Mutating an antibody Fv against a bacterial DUF4258 protein

The surface covered by this Fv is a stretch of strands, with neighbouring helices and loops, on a bacterial DUF4258 domain-containing protein. It mixes charged side chains with aromatic and aliphatic ones.

Target: MVDIETIQKRVQDGNYLVKSHAIIHALKEGFERQHIIEAVLNGKIIEEYPDSERVLICGNAILAKDVDIYLHVVCEYADPVYIEFVTAYIPDEIEWEKPPFKRRKR

Starting Fv: VH: QVQLQQSGAELVKPGASVKLSCKASGYSFEPADIQWVKQRPGQGLEWIGEIFAISGGANYNQKFKGKATLTVDTSSSTAYMQLSSLTSEDSAVYYCANEAKRHTYWGQGTTLTVSS VL: DVVMTQTPLSLPVSLGDQASISCRSSQSLQQQGIVTYLHWYLQKPGQSPKLLIYKVSNRASGVPDRFSGSGSGTDFTLKISRVEAEDLGVYFCSQEVFIPVTFGGGTKLEIK

Modelled complex:
Amino acid sequence: MVDIETIQKRVQDGNYLVKSHAIIHALKEGFERQHIIEAVLNGKIIEEYPDSERVLICGNAILAKDVDIYLHVVCEYADPVYIEFVTAYIPDEIEWEKPPFKRRKR
Amino acid sequence: QVQLQQSGAELVKPGASVKLSCKASGYSFEPADIQWVKQRPGQGLEWIGEIFAISGGANYNQKFKGKATLTVDTSSSTAYMQLSSLTSEDSAVYYCANEAKRHTYWGQGTTLTVSS
Amino acid sequence: DVVMTQTPLSLPVSLGDQASISCRSSQSLQQQGIVTYLHWYLQKPGQSPKLLIYKVSNRASGVPDRFSGSGSGTDFTLKISRVEAEDLGVYFCSQEVFIPVTFGGGTKLEIK
């Protein structure tokens, strides 16, 4: 299952769960669970990993008035009911283009 | 074939540092969370920490903060753990592990012996 | 840290017997918005651990259906309906709901 609309529907319906350390890591980088959800709901799949049933989603989150960022979210879709948010992070500008939908060529 | 190949056994002196490696093959490394586990005879299994290959973000067991440093090199699909200020209590088998496709794959383990 | 207490520490069986191993956590592993990451592993002598059951009750790929997991809250059970020689070794439970990840002390399944 690699359809962004299916992921977004499950998230909108409250059918998602978060790994504890994803929340811990988000706080270290200055964002929270609500920003992960926001990024997924307006984002798109930029990489797919069917061998682990995971995808990388890139989307935008508003941290404050006139302050927004792109987040990357690793989602696991193996469960038939819910989406698991495995980790989330602010993409590195050395590794990723601006906006960060593609990896930079070396 | 999913495989985690760990570096070979190490014999080191107290006070030294060592860097252990864990090379992944047969699956996508980027979305992986590589975990590190210590096993001493009679002491069971202790979780050291984890690192997400895609971001380099790490979470540590507080017990191992300052002892262990986790890194990744995505170009070689390899995770590393550096252990510093070694003592005899660091003598153990160290495993790396990764979750993929409803399964957890473990490396074969690296035996570290700290001997004066 | 969440303490994972396994019983029994040693479980002698005859081949073909049913075996039951208990794992109890010091805190509930059912937390709102978080998956109940309670897993079971088997470690044979000289080998690394191998995943048997993940998320309480789901068998890992290639694990025979004679293995089943159940439980909720603080109490979890692994059952082996008919023990075979390949099932002998040390069983560990683990939790990944709270950081740090913690493991049970192990249960050695061995022939009487």

Every structure and effect below came from comparing computed models, and nothing was measured. H: and L: mark the binder's heavy and light chains, each numbered sequentially, and unprefixed residues belong to the target. Each round was built on and compared with the reference, the best design up to that point.

1. The first round combined H:Y27W, H:S28F, H:S55V and L:E96S. H:Y27 had grazed D51, H:S28 had touched Y49 and hydrogen-bonded to D51, H:S55 had rested on Y89, and L:E96 had paired with K19 and touched H21. The predicted interaction suffered badly, and the variant was dropped. H:V55 added contact with H25, but the D51 hydrogen bonds and that K19 salt bridge vanished. Those polar losses may have mattered, though no single mutation could be blamed.

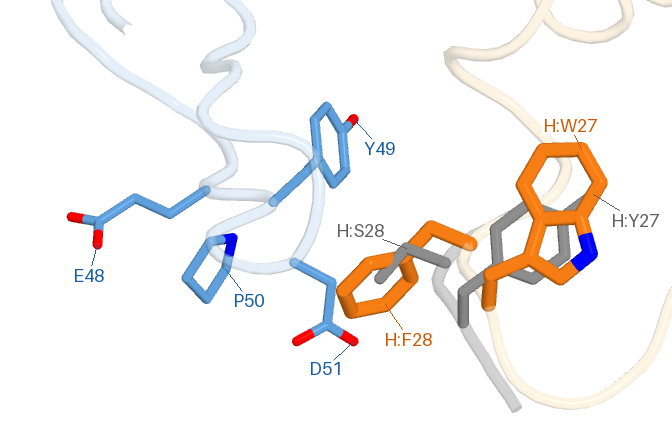
H:S28F and H:Y27W near Y49 and D51, with old side chains gray, new ones orange and target residues blue. Here and below, any dashes link polar atoms that lie close in one sampled model; the text counts only contacts that most of the models share.

2. L:G33N replaced a CDR-L1 glycine whose backbone hydrogen-bonded to that of V18. In silico, affinity hardly changed, so the reference stood. Asparagine kept that bond, lay against Y16 and bonded to its backbone, while L:E96 lost its K19 salt bridge, perhaps cancelling the gain.

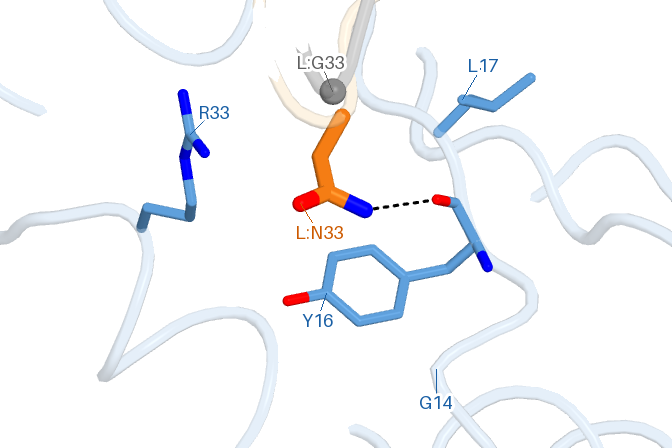
L:G33N beside Y16, L17 and R33.

3. H:I54R changed a CDR-H2 residue nestled against the strand residues L56, V74 and Y89. It seemed to diminish modelled affinity sharply and was discarded. Arginine paired with E47 and hydrogen-bonded to Y49, but left V74 and brought its charge close to R103. New polar contacts were apparently poor compensation for disturbing a hydrophobic patch.

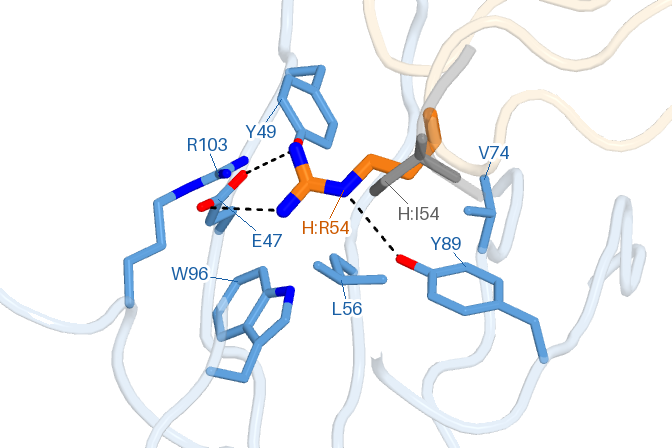
H:I54R among E47, L56, V74, Y89 and R103.

4. H:Y27R, H:P31I, H:G57P and H:A100E went in together. H:P31 had leaned on Y49 and R54, with a backbone hydrogen bond to R54. H:Y27 and H:G57 had only brushed D51 and H25, and H:A100 had no stable partner. Predicted binding stayed put, as did the reference. Isoleucine reproduced the proline's contacts and H:E100 hydrogen-bonded to S52, but H:S28 let go of D51, so gains and losses may have balanced.

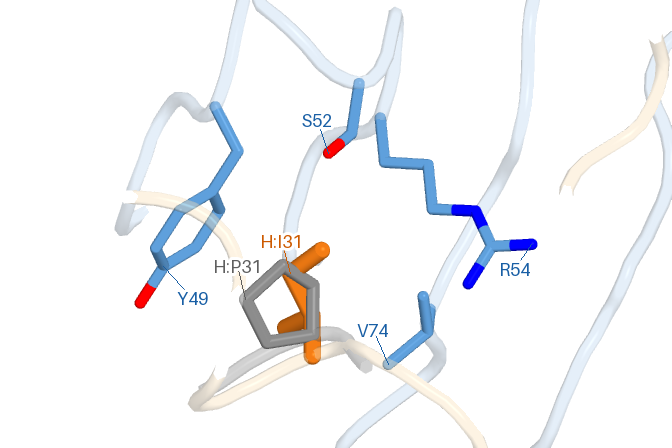
H:P31I with Y49, S52, R54 and V74.

5. H:R102K altered a CDR-H3 arginine that formed a salt bridge with E53, touched A78 and bonded to its backbone. The modelled interaction was essentially unaffected, and arginine stayed. Lysine kept only the packing on A78, suggesting that the polar links contributed little.

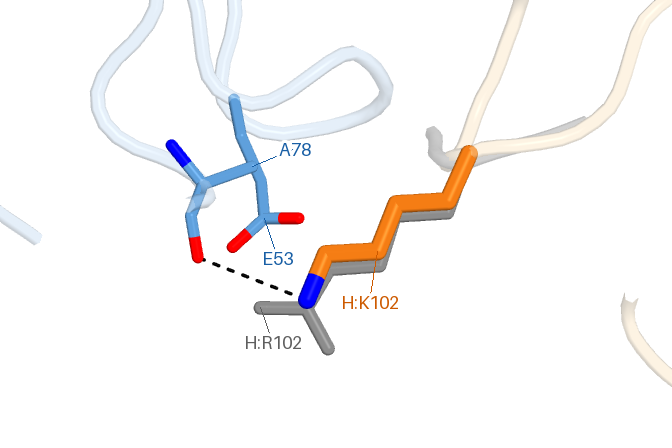
H:R102K next to E53 and A78.

6. H:D33E lengthened the CDR-H1 acid that bridged K19 and R54. In silico, this raised affinity, and the variant became the reference. Glutamate held the same salt bridges, while H:E30 shifted from Y49 toward E47 and H:P31 eased off R54. The extra methylene may have reached the basic residues with better geometry, though the contacts alone did not explain the gain.

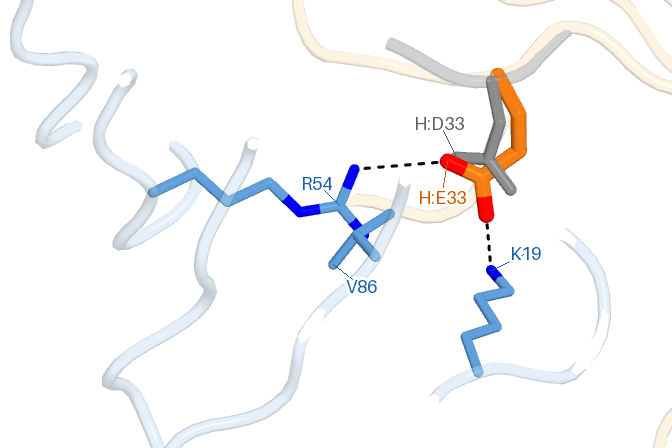
H:D33E with K19, R54 and V86.

7. H:E30L removed an acid that now paired with R103 but also sat near the like-charged E47. It seemed to leave predicted affinity intact and was not adopted. Leucine settled on Y49, plausibly an even trade of an attraction and a repulsion for nonpolar packing.

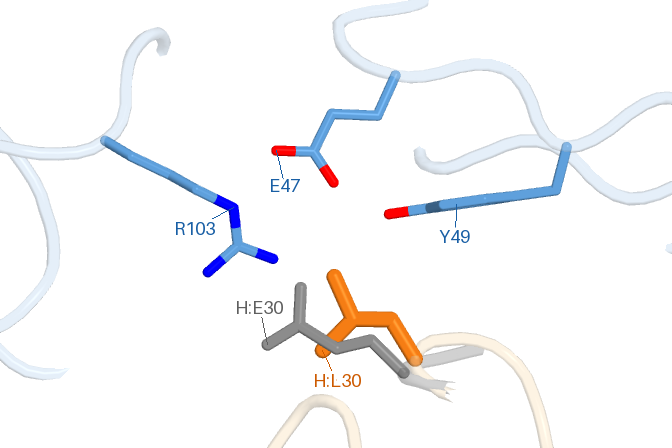
H:E30L near E47, Y49 and R103.

8. H:I54S shortened the isoleucine, which in this reference lay on L56 and Y89. Computed binding went down, so isoleucine stayed. Serine reached Y89 but not L56. Together with the arginine result, this suggested that the patch needed nonpolar bulk.

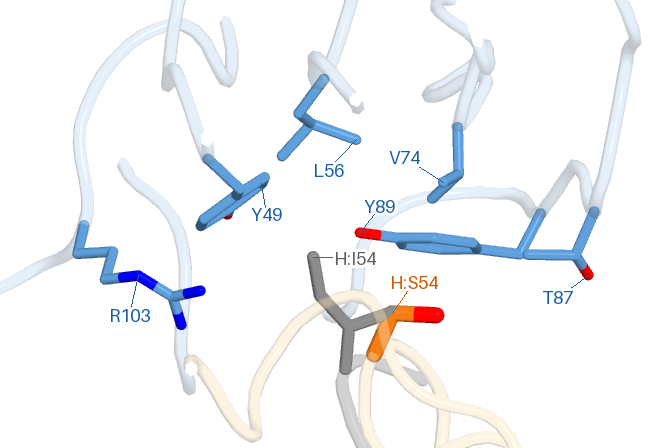
H:I54S facing L56, V74 and Y89.

9. This round combined H:E30L, H:A32S, L:G33N and L:E96D. H:E30 had sat by E47 and R103, H:A32 had skimmed R54, L:G33 had bonded to the V18 backbone, and L:E96 had paired with K19. The predicted interaction benefited, and all four were carried into the new reference. H:L30 covered Y49, H:S32 still only skimmed R54, L:N33 engaged Y16, and L:D96 hydrogen-bonded to H21 instead of pairing with K19. L:V35 also gained a backbone bond to V18. H:E30L and L:G33N had each been neutral alone, so the gain could have come from the other mutations or from the combination.

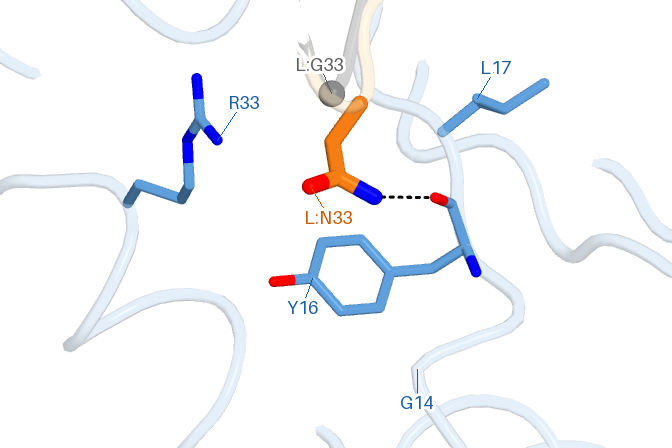
L:G33N, one of this round's mutations, beside Y16, L17 and R33.

10. H:R102L took the charge from the residue touching E53 and A78. In silico, affinity was about the same, and the reference was kept. Leucine found no lasting partner, while L:D96 picked up K19 and H:E99 lost R54. As with lysine, the E53 salt bridge looked dispensable.

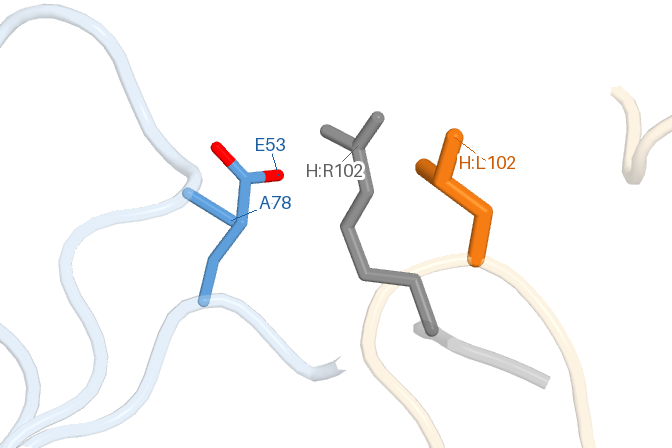
H:R102L near E53 and A78.

11. H:L30Y put an aromatic ring in place of the leucine on Y49. It seemed to diminish predicted affinity and was rejected. Tyrosine kept Y49 and both touched and hydrogen-bonded to R103, but H:P31 lost its packing on R54. The ring may have displaced the loop in a way that the smaller glutamate and leucine had not.

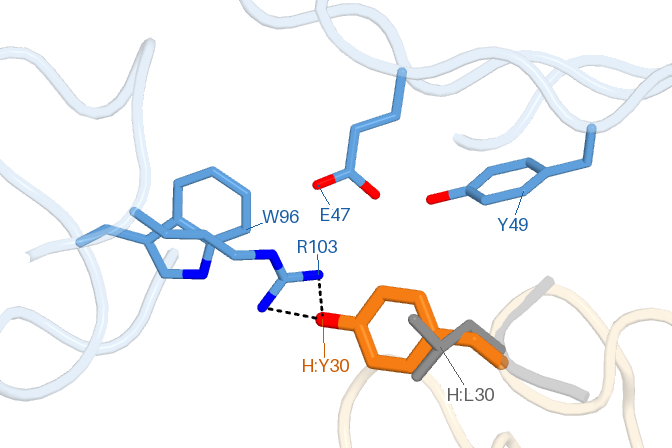
H:L30Y among E47, Y49, W96 and R103.

12. L:N33M replaced the asparagine that lay on Y16 and bonded to the Y16 and V18 backbones. Modelled binding held level, and asparagine remained. Methionine kept the Y16 packing and the V18 bond but lost the hydrogen bond to Y16, which was therefore probably worth little.

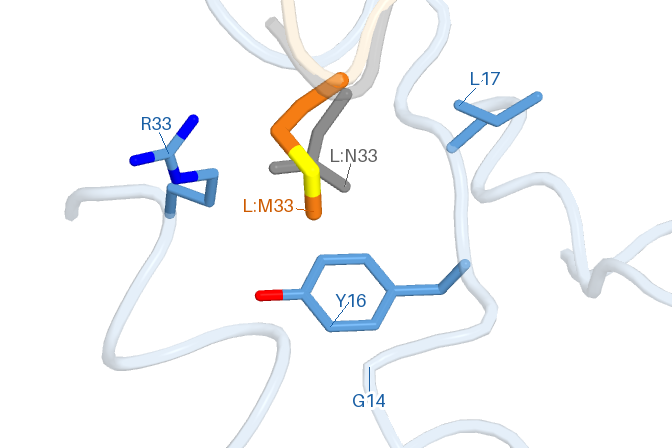
L:N33M beside Y16, L17 and R33.

13. H:P31W enlarged the proline lodged against Y49 and R54. The computed interaction suffered heavily, so proline stayed. Tryptophan kept those partners and spread onto E47, E48, V55, L56 and V74, while H:S28 lost its hydrogen bonds to D51. Those bonds had also gone in the neutral round 4, with isoleucine here, so crowding by the indole was the likelier cause.

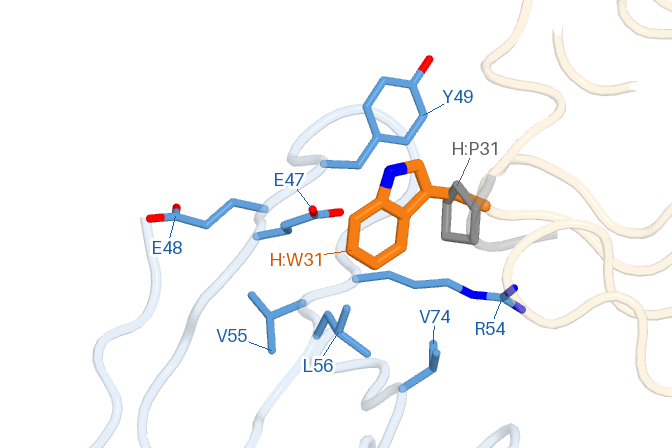
H:P31W against E47, Y49, R54, L56 and V74.

14. L:V35Y changed a CDR-L1 valine that touched L17 and E84 and bonded to the V18 backbone. In silico, affinity did not shift appreciably, and the reference stood. Tyrosine added a hydrogen bond to D79, and H:W47 and L:D96 closed on H21. However, the V18 bond and the salt bridges from L:K55 to E76 and E84 disappeared, possibly offsetting this.

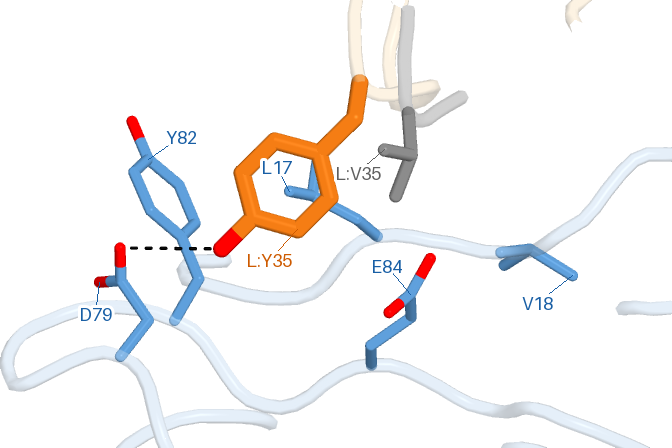
L:V35Y with L17, D79, Y82 and E84.

15. L:N33Y again replaced the asparagine at Y16 and V18. It seemed to leave computed affinity intact and was not kept. Tyrosine packed on Y16 and R33 and preserved the V18 bond. That main-chain bond survived with every residue tried, which may explain the position's tolerance.

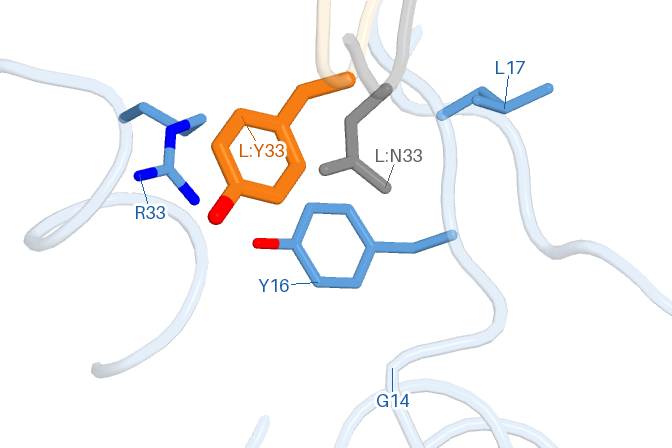
L:N33Y beside Y16, L17 and R33.

16. L:V35A trimmed the valine that contacted L17, V18 and E84. Predicted binding went up, and this became the reference. Alanine only grazed L17 and E84, and L:K55 again lost its salt bridges, but H:W47 and L:D96 packed on H21 and H:F52 regained V86. A small side chain may have let the Fv seat better. Tyrosine had produced similar H21 contacts without a gain, so that explanation remained tentative.

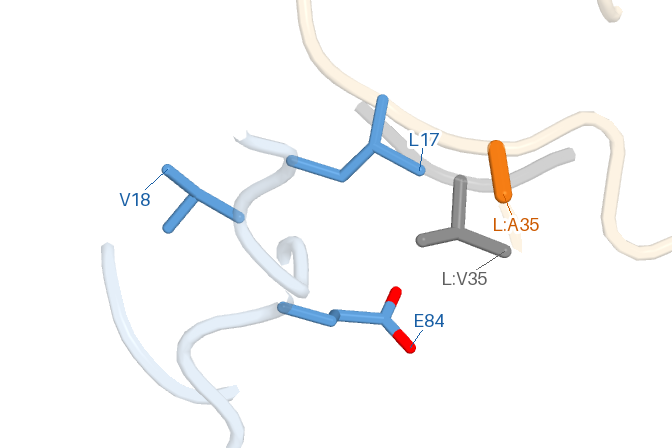
L:V35A near L17, V18 and E84.

The best design overall carried H:E30L, H:A32S, H:D33E, L:G33N, L:V35A and L:E96D. Its predicted binding was far better than that of the starting Fv, and its interface was modelled with confidence.

Final Fv: VH: QVQLQQSGAELVKPGASVKLSCKASGYSFLPSEIQWVKQRPGQGLEWIGEIFAISGGANYNQKFKGKATLTVDTSSSTAYMQLSSLTSEDSAVYYCANEAKRHTYWGQGTTLTVSS VL: DVVMTQTPLSLPVSLGDQASISCRSSQSLQQQNIATYLHWYLQKPGQSPKLLIYKVSNRASGVPDRFSGSGSGTDFTLKISRVEAEDLGVYFCSQDVFIPVTFGGGTKLEIK

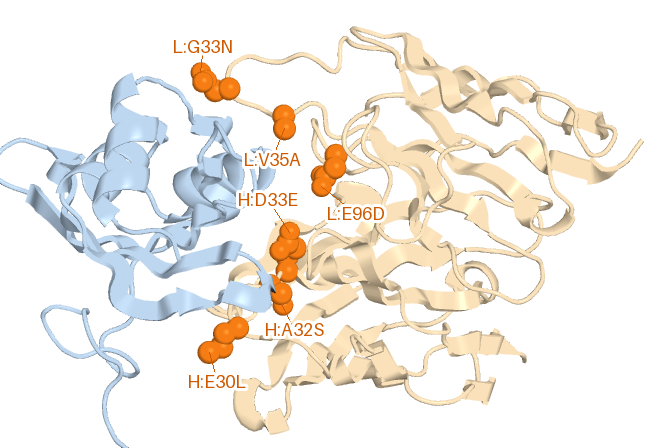
The final complex, with the target pale blue, the binder pale orange and side chains that differ from the start as orange spheres.

For this target, the predictions favored acids facing K19 and R54, with glutamate preferred over aspartate at H:33 and supported by H:E99. They favored an aliphatic side chain, isoleucine at H:54, on the L56, V74 and Y89 patch. Along Y49, the best model used the compact H:S28, H:L30 and H:P31, with the serine also bonding to D51. H21 was held by hydrogen bonds from H:E50 and L:D96 and packing from H:W47 and L:I99, though these were not tested individually. Alanine did best at L:35, while L:33 and H:102 accepted varied side chains.

The changes to avoid, by these predictions, were arginine or serine at H:54 and large aromatics at H:30 or H:31. Several of those made new contacts and still lowered computed affinity, so fit appeared to matter more than reach.